User: The target is a methyltransferase family protein from Actinomycetes.

Target sequence: MQHRAAPGFQAAWEVADRIPGWLTEAQARLLWETAEEVPDGGLLLEIGSHQGRSTVVLGALARERDARVVAVDPFVDGRLFGGRPTREKFERHLAEAGLTPTVELLADYSTRARPSWSRPLDHLYIDGKHDYWTLSDDLRWTRHLRDRGPVLVHDCFSSIGVTLGILVHVLFSGRLRYERRAGSLALFRVGRPSLRDRARILGELPWWIRNVAVKVLLRLRLRPVARVLFGHRGPYDPY

Starting minibinder: GPPGDTPEDRAQRAFRRVARPFVIRALDVLIAETERALRDTDDPEEREDLRRFLALLRSIRRDLAAYYD

A model of the two together, with the target as the first chain:
Amino acid sequence: MQHRAAPGFQAAWEVADRIPGWLTEAQARLLWETAEEVPDGGLLLEIGSHQGRSTVVLGALARERDARVVAVDPFVDGRLFGGRPTREKFERHLAEAGLTPTVELLADYSTRARPSWSRPLDHLYIDGKHDYWTLSDDLRWTRHLRDRGPVLVHDCFSSIGVTLGILVHVLFSGRLRYERRAGSLALFRVGRPSLRDRARILGELPWWIRNVAVKVLLRLRLRPVARVLFGHRGPYDPY
Amino acid sequence: GPPGDTPEDRAQRAFRRVARPFVIRALDVLIAETERALRDTDDPEEREDLRRFLALLRSIRRDLAAYYD
């Protein structure tokens, strides 16, 4: 099977790959493929921009469509990411990619920005704080999407907080359909789920249970047990 | 039936009716056990972890209770 990257995606990924972050090529491709659905002049929103790794992927596609990306990130201080140095790196990476005119920075918490938001969205990428409460609030941004509009949630079926939010709000709301994932990046669409859509979520539970068990063993310094029982290698959480 | 009352709509409601009570009951057990552990623990770090977990359980329960048939 031929490599399925469009020429534009490969160029965007070459830039994004040089930016520090956890986004894999498969995940970037999923972002790109769903962003291709955005109409000319459309609007994409990203929650959690960090140094701009995913922002460059979304921005490169948006530029080709005269669309815009709103990047929502408060850039609060942290030991590895966040704060003024991370905002400066984000801005530099956008400038180097020629994406400063395409990307609109909203330097605020997504939870604070959401109540006053009124612009329609064509694409939503959620990669903010990985706790239940923030994820629960960030899912409310989907009210601005059209039917069948894509929502991508990072760290799904890996993070405990994000996954619990998805299970509560997607299984019980009837407003989002789970489609597929690339690693921990899960694609949903606005709309009433079918029975098949619900079964697809439930089918991910063994994977999530495995990932939680690995996280517990890693926290207990039992990496050899994780390797033997679950095939996990390395000191990092599954992603 | 009325618009929006498809077989899938009925299946979704049935799923919530079966799953919701079991999950809420499990949450109530976990909440009670967490409250008990919090009363029995003096270590400040452990107490803070228990408070955070209790807040999570209560938030999940509240959100599930808000979804009706």

All structures and outcomes here are computed predictions, not experimental measurements.

In the first trial, does V18→T + R20→K make this binder stickier to the target?

Expert: Yes, it is predicted to be stickier, and it becomes the working design. Binder position 18 has no steady target contact before or after. K20 only grazes target F172, which R20 rests against, and binder L64 loses its contact with target V168. These contacts don't explain the gain.

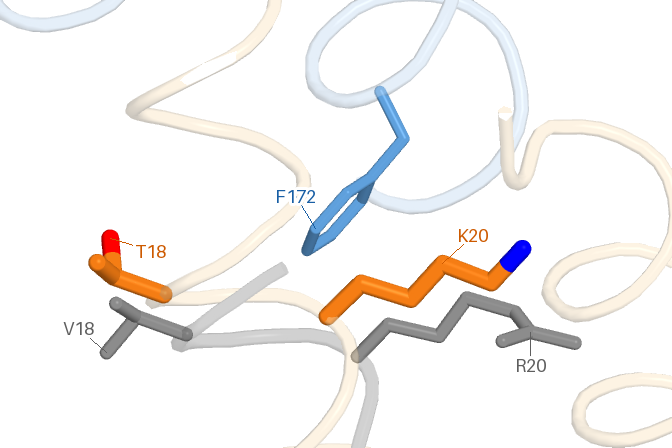
R20→K and V18→T with target F172, showing old side chains in gray, new ones in orange and target residues in blue. In every panel, a dashed line is a polar contact in that particular model; the text goes by what most predictions agree on, which may be fewer bonds.

User: Does F15→L + I60→L + D63→N compromise binding relative to the working design?

Expert: Yes, predicted binding suffers badly, so the working design stays. Beforehand, binder F15 lies against target L171, F172, L195 and R198, binder I60 meets target Y132, L164 and V168, and binder D63 hydrogen-bonds to target Y132. The variant cannot be placed reliably. These conservative substitutions may disturb both binder helices at once, but none is isolated.

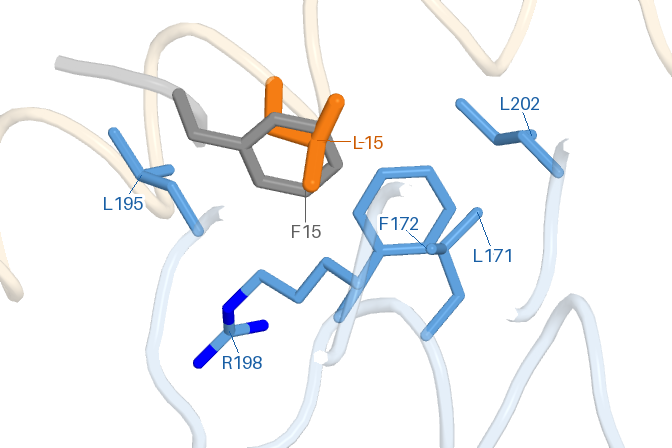
F15→L with target L171, F172, L195, R198 and L202.

User: Does A19→L + I60→M reduce the binder's affinity for the target?

Expert: No, predicted affinity increases, and both substitutions are kept. On the binder's first helix, L19 touches target F172, as alanine does. On the second, M60 retains isoleucine's contacts with target Y132, L164 and V168. The larger leucine or the flexible, unbranched methionine may fit the same hydrophobic surface more snugly.

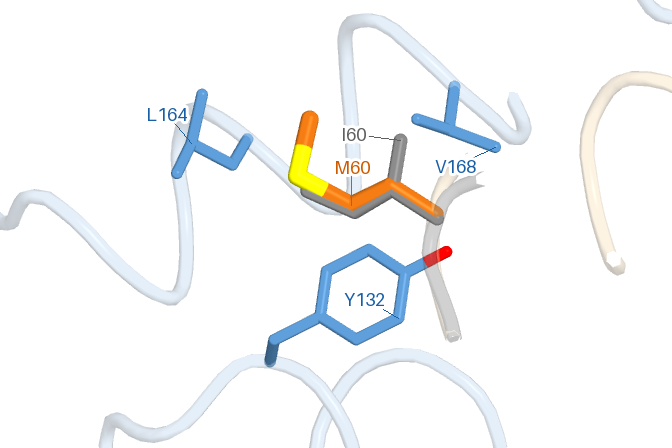
I60→M with target Y132, L164 and V168.

User: Is Q12→I + R16→I + A55→Q harmful or helpful?

Expert: Very harmful, by the predictions, so it is dropped. In the working design, Q12 hydrogen-bonds to target R198 and the backbone of target P193, R16 sits near the like-charged R198, and A55 brushes target W133. No dependable bound arrangement emerges for the variant. Isoleucine's side chain cannot make glutamine's hydrogen bonds, which may contribute.

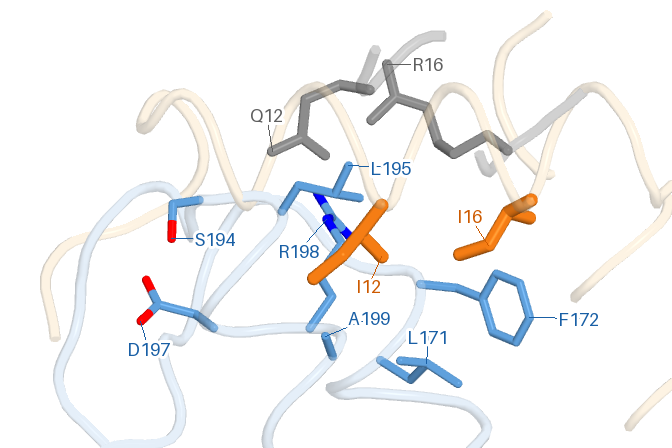
Q12→I and R16→I, overlaid on the earlier pose, with target residues including F172, L195 and R198.

User: Say whether Q12→D + A32→P raises binding.

Expert: It doesn't; it lowers predicted binding and is not kept. Binder D12 trades glutamine's hydrogen bonds and packing for a salt bridge with target R198, while binder L64 regains target V168. Binder position 32 has no steady target contact either way, but proline could disrupt the first helix. This trial cannot separate the two effects.

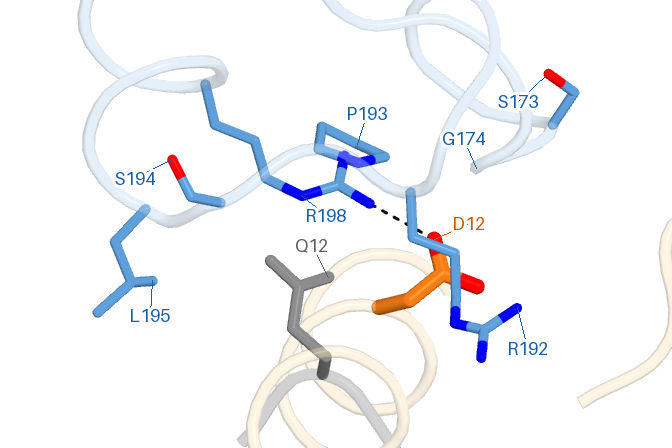
Q12→D with target residues including P193, L195 and R198.

User: Does L19→K + R52→E + M60→Q + L64→M make the binder stickier?

Expert: No, it is modelled as far less sticky, and the working design stands. Binder L19 and L64 rest on target F172, binder M60 covers target Y132, L164 and V168, and binder R52 skims target W133. The variant's placement is uncertain, but charged lysine and polar glutamine are plausibly poor partners for the hydrophobic surface.

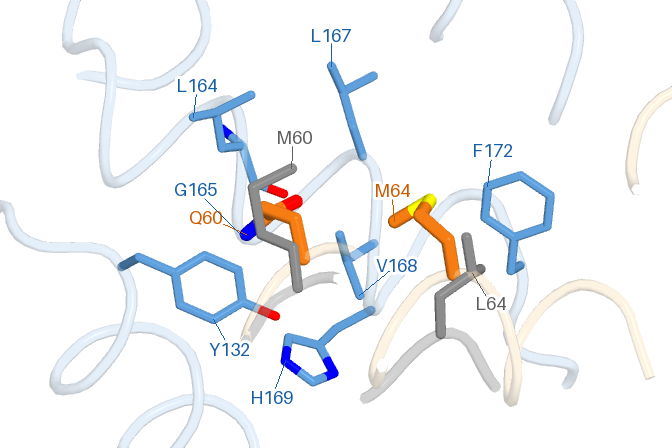
M60→Q and L64→M, overlaid on the earlier pose, with target residues including Y132, L164, V168 and F172.

User: Does Q12→M + F15→W + P21→G + F53→L compromise binding?

Expert: Yes, computed binding falls sharply, and nothing carries forward. Binder M12 lies against target S194, L195 and R198 without glutamine's hydrogen bonds. Binder W15 keeps target L171, L195 and R198 but loses F172. Binder positions 21 and 53 have no steady target contact before or after, though they could affect the fold.

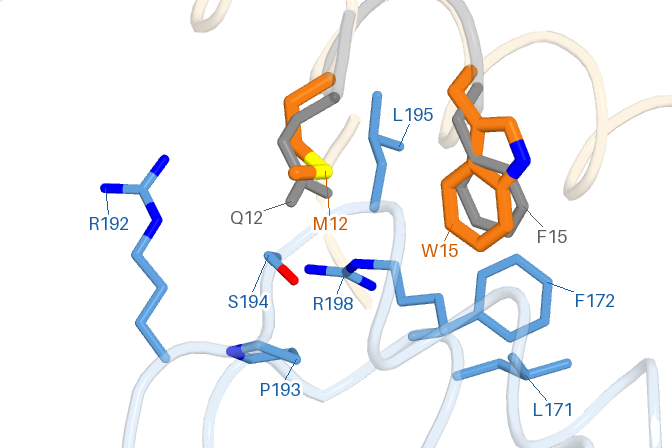
F15→W and Q12→M with target residues including L171, F172, L195 and R198.

User: Does F15→Y + K20→Q + S59→N reduce affinity?

Expert: Yes, expected affinity drops steeply, so the working design is unchanged. There, F15 and K20 both touch target F172, F15 also reaches target L171, L195 and R198, and S59 hydrogen-bonds to target W133. The variant has no trustworthy pose. Tyrosine's hydroxyl may suit the nonpolar site poorly, or asparagine may be too large for serine's place.

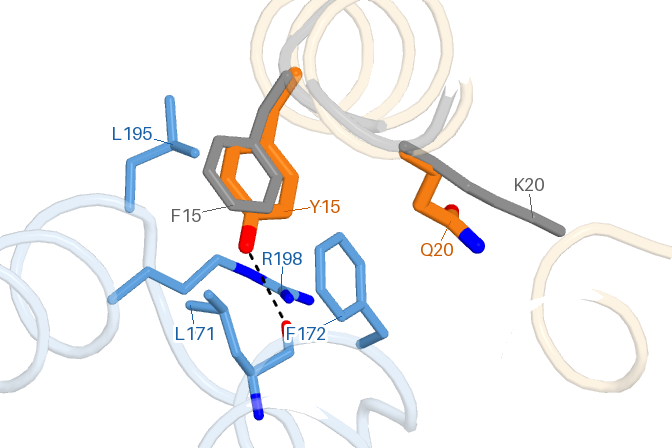
F15→Y and K20→Q with target L171, F172, L195 and R198.

User: Is E8→D + R52→G harmful or helpful?

Expert: It is predicted to be very harmful and is set aside. Binder E8 hydrogen-bonds to the backbone of target L195, whereas the shorter D8 merely brushes target R192, P193 and S194. Binder position 52 grazes target W133 either way, but glycine may loosen the second helix. Either change could be responsible.

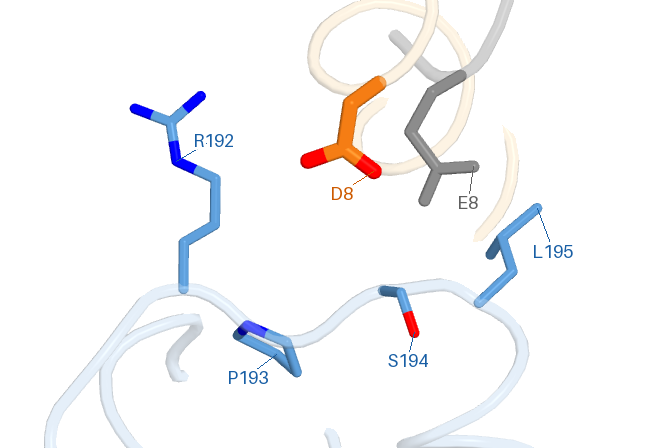
E8→D with target R192, P193, S194 and L195.

User: Say whether R16→T + A55→R + D63→H raises binding.

Expert: It doesn't; modelled binding is much lower, and the working design stays. Binder T16 removes a positive charge near target R198 and hardly touches it. Binder R55, like alanine, only skims target W133. Binder H63 keeps the hydrogen bond to target Y132 but loses aspartate's bond to target H169. That may matter, though the contacts don't clearly explain so large a drop.

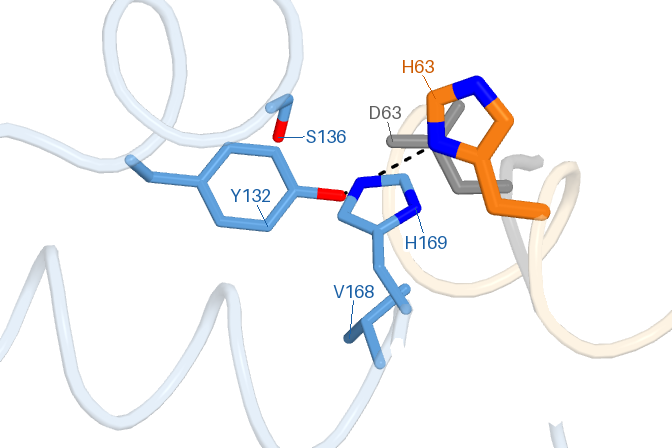
D63→H with target Y132, S136, V168 and H169.

User: Does Q12→D + P21→A + A55→F make the binder stickier?

Expert: Yes, stickier in the prediction, and all three join the working design. Binder D12 swaps glutamine's hydrogen bonds for a salt bridge with target R198, and binder F55 settles against target W133, which alanine only grazes. Binder A21 has no steady target contact but may suit the helix better than proline. Binder F15 exchanges target L171 and F172 for L202, while binder L19 picks up L171.

Since Q12→D also appears in the weaker variant with A32→P, that proline now looks the likelier cause of that loss.

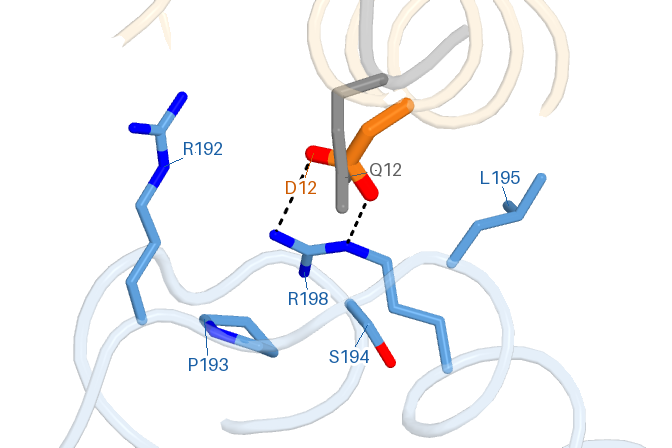
Q12→D with target R192, P193, S194, L195 and R198.

User: Does F55→H + D63→M + Y68→F compromise binding?

Expert: Yes, severely in the prediction, so it is discarded. Beforehand, binder F55 lies on target W133, binder D63 hydrogen-bonds to target Y132, and binder Y68 has no steady contact. The variant cannot be positioned with confidence. Methionine probably cannot replace aspartate's bond, and histidine offers a smaller, more polar ring than phenylalanine.

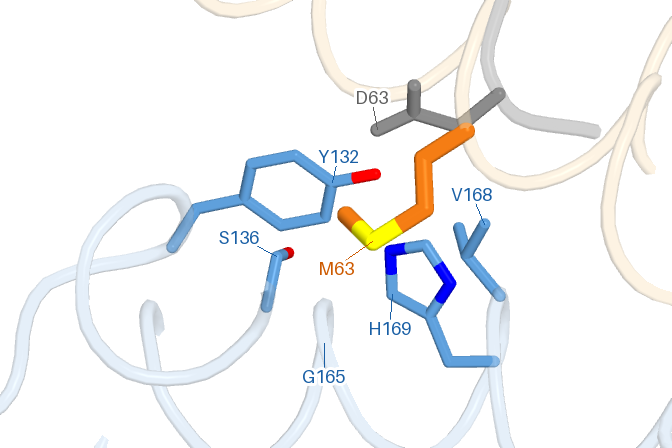
D63→M, overlaid on the earlier pose, with target residues including Y132, V168 and H169.

User: Does D9→N + R16→F reduce affinity?

Expert: Yes, computed affinity decreases, and neither is kept. Binder N9, being neutral, loses the salt bridge to target R192. Binder F16 reaches target L171 and F172 as well as R198, but the binder shifts, and its F15 loses target L195, R198 and L202. The new packing may come at the expense of the old.

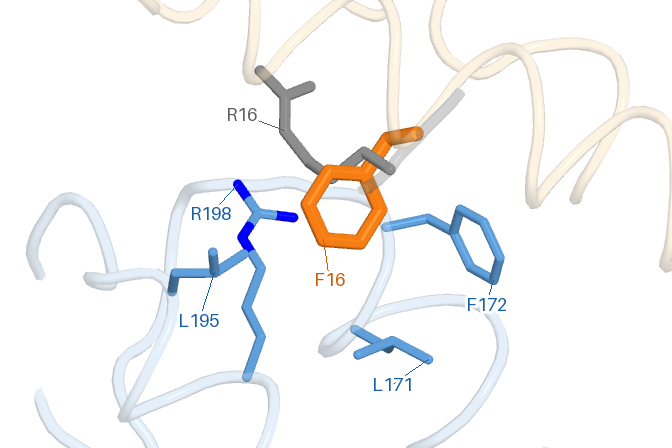
R16→F with target L171, F172, L195 and R198.

User: Is F15→K + R16→P harmful or helpful?

Expert: Very harmful, as modelled, so the working design stands. Binder F15 contacts target L195, R198 and L202, and binder R16 leans on R198, but neither replacement holds a steady contact. The binder shifts and loses its salt bridges to target R192 and R198. A charge at a hydrophobic site and a proline within a helix are both plausible causes.

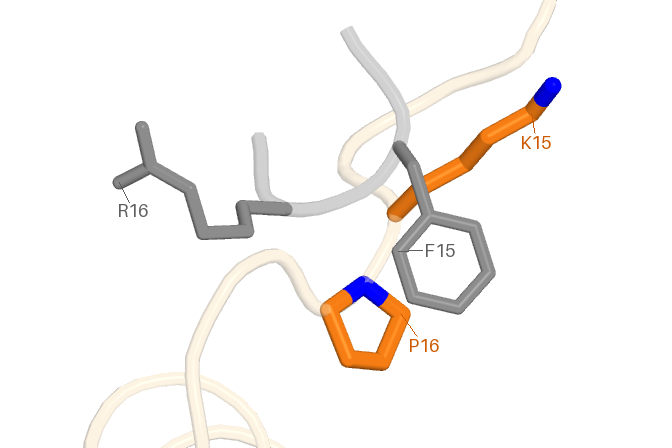
F15→K and R16→P, with the old binder laid onto the new pose and no target residue near enough to draw.

User: Say whether R16→E + Y68→K raises binding.

Expert: It doesn't; predicted binding is far lower, and both are dropped. Binder E16 replaces a like-charge pairing with a salt bridge to target R198 and touches target F172, while binder position 68 still has no steady contact. However, binder L19 loses target L171, and binder Y67 loses its hydrogen bond to the backbone of target H169. Those losses may outweigh the attractive new charge pair.

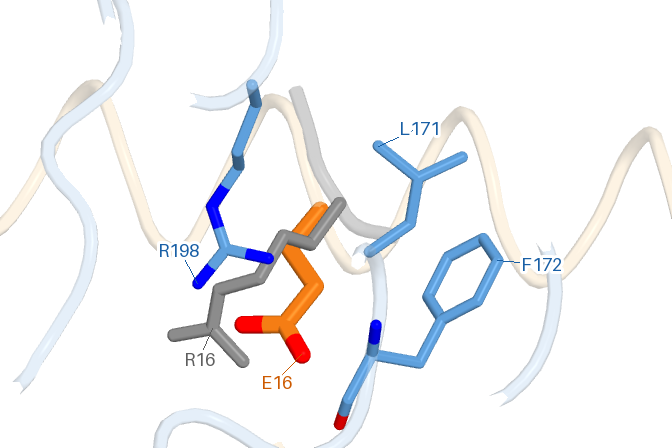
R16→E with target L171, F172 and R198.

User: Does G1→S + I24→F + I31→R + Y68→P make the binder stickier?

Expert: Yes, it is expected to be stickier, and all four carry forward. None of these binder positions touches the target steadily before or after, although binder Y67 regains contact with target S173. The neighboring P68 might stiffen the binder's tail, but the contacts leave the gain largely unexplained.

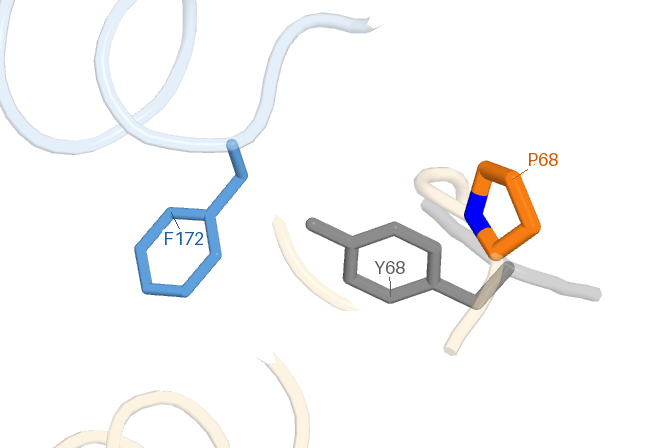
Y68→P with target F172.

User: Does F15→Y + M60→L compromise binding?

Expert: Yes, modelled binding is much weaker, so the working design stays. Binder Y15 keeps phenylalanine's contacts with target L195, R198 and L202. Binder L60 keeps target Y132 and L164 but loses V168, and binder D63 loses its hydrogen bond to target H169. Leucine's shorter reach or tyrosine's added hydroxyl could be the cause.

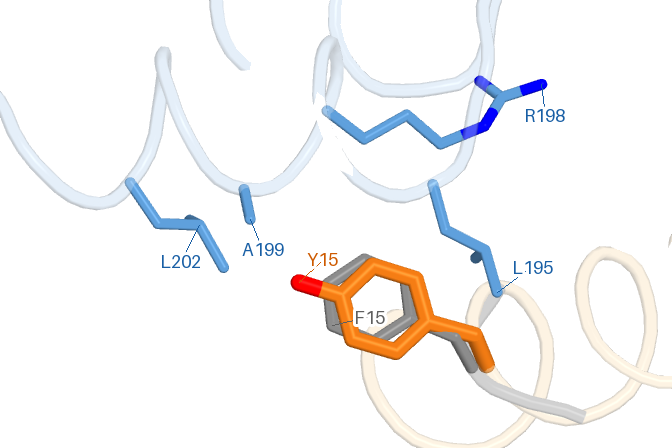
F15→Y with target L195, R198, A199 and L202.

User: Does P3→R + D12→E + D63→Q + L64→F reduce affinity?

Expert: Yes, predicted affinity decreases greatly, and none is kept. In the working design, P3 has no steady contact, D12 pairs with target R198, D63 hydrogen-bonds to target Y132 and H169, and L64 rests on target F172. The variant yields no reliable pose. All three interface side chains grow, which might spoil a close fit.

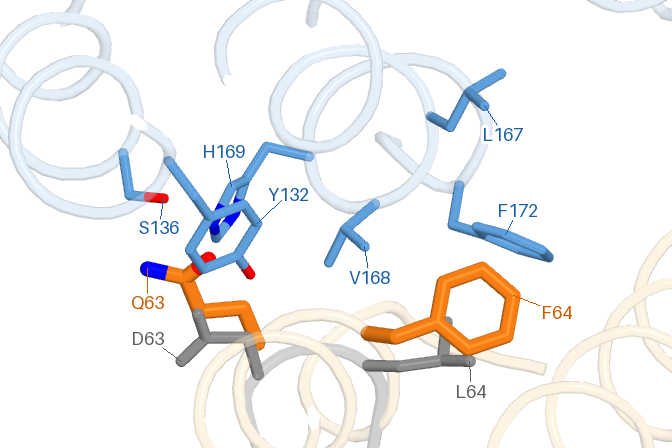
D63→Q and L64→F, overlaid on the earlier pose, with target residues including Y132, H169 and F172.

User: Which design is best overall?

Expert: The working design, which is predicted to bind far better than the start. It carries G1→S + Q12→D + V18→T + A19→L + R20→K + P21→A + I24→F + I31→R + A55→F + I60→M + Y68→P.

Final sequence: SPPGDTPEDRADRAFRRTLKAFVFRALDVLRAETERALRDTDDPEEREDLRRFLFLLRSMRRDLAAYPD

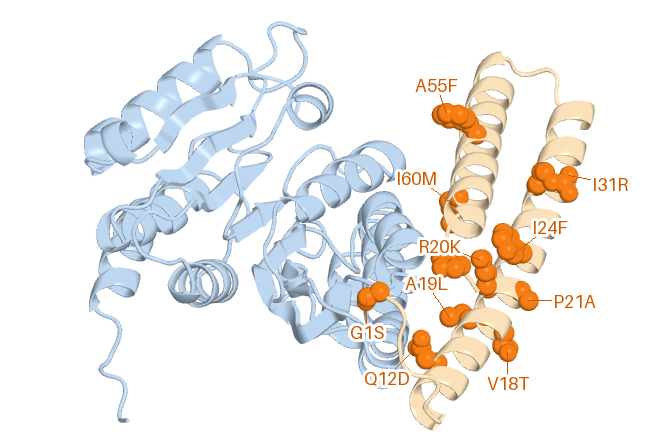
The final complex, with the target in pale blue, the binder in pale orange and side chains that differ from the start as orange spheres.

User: What does this target want from a binder?

Expert: Every trial combines substitutions, so preferences at single positions are inferences. On the binder's first helix, the predictions favor aspartates at 9 and 12, facing target R192 and R198. They also favor phenylalanine at 15, against target L195, R198 and L202, and leucine at 19, against target L171, F172 and L202.

On the second helix, they favor phenylalanine at 55 on target W133, methionine at 60 across target Y132, L164 and V168, and aspartate at 63, hydrogen-bonding to target Y132 and H169. Binder L56 and the small, polar S59 meet target W133, while binder K20, L64 and Y67 gather around target F172. L56 and Y67 are never varied.

The predictions argue against replacing binder F15 or D63, even conservatively, and against polar side chains at binder positions 19 and 60. They also discourage introducing proline or glycine into the helices. Finally, they favor keeping binder R16 despite the like charge of target R198, since every variant that replaces it is predicted to bind less well.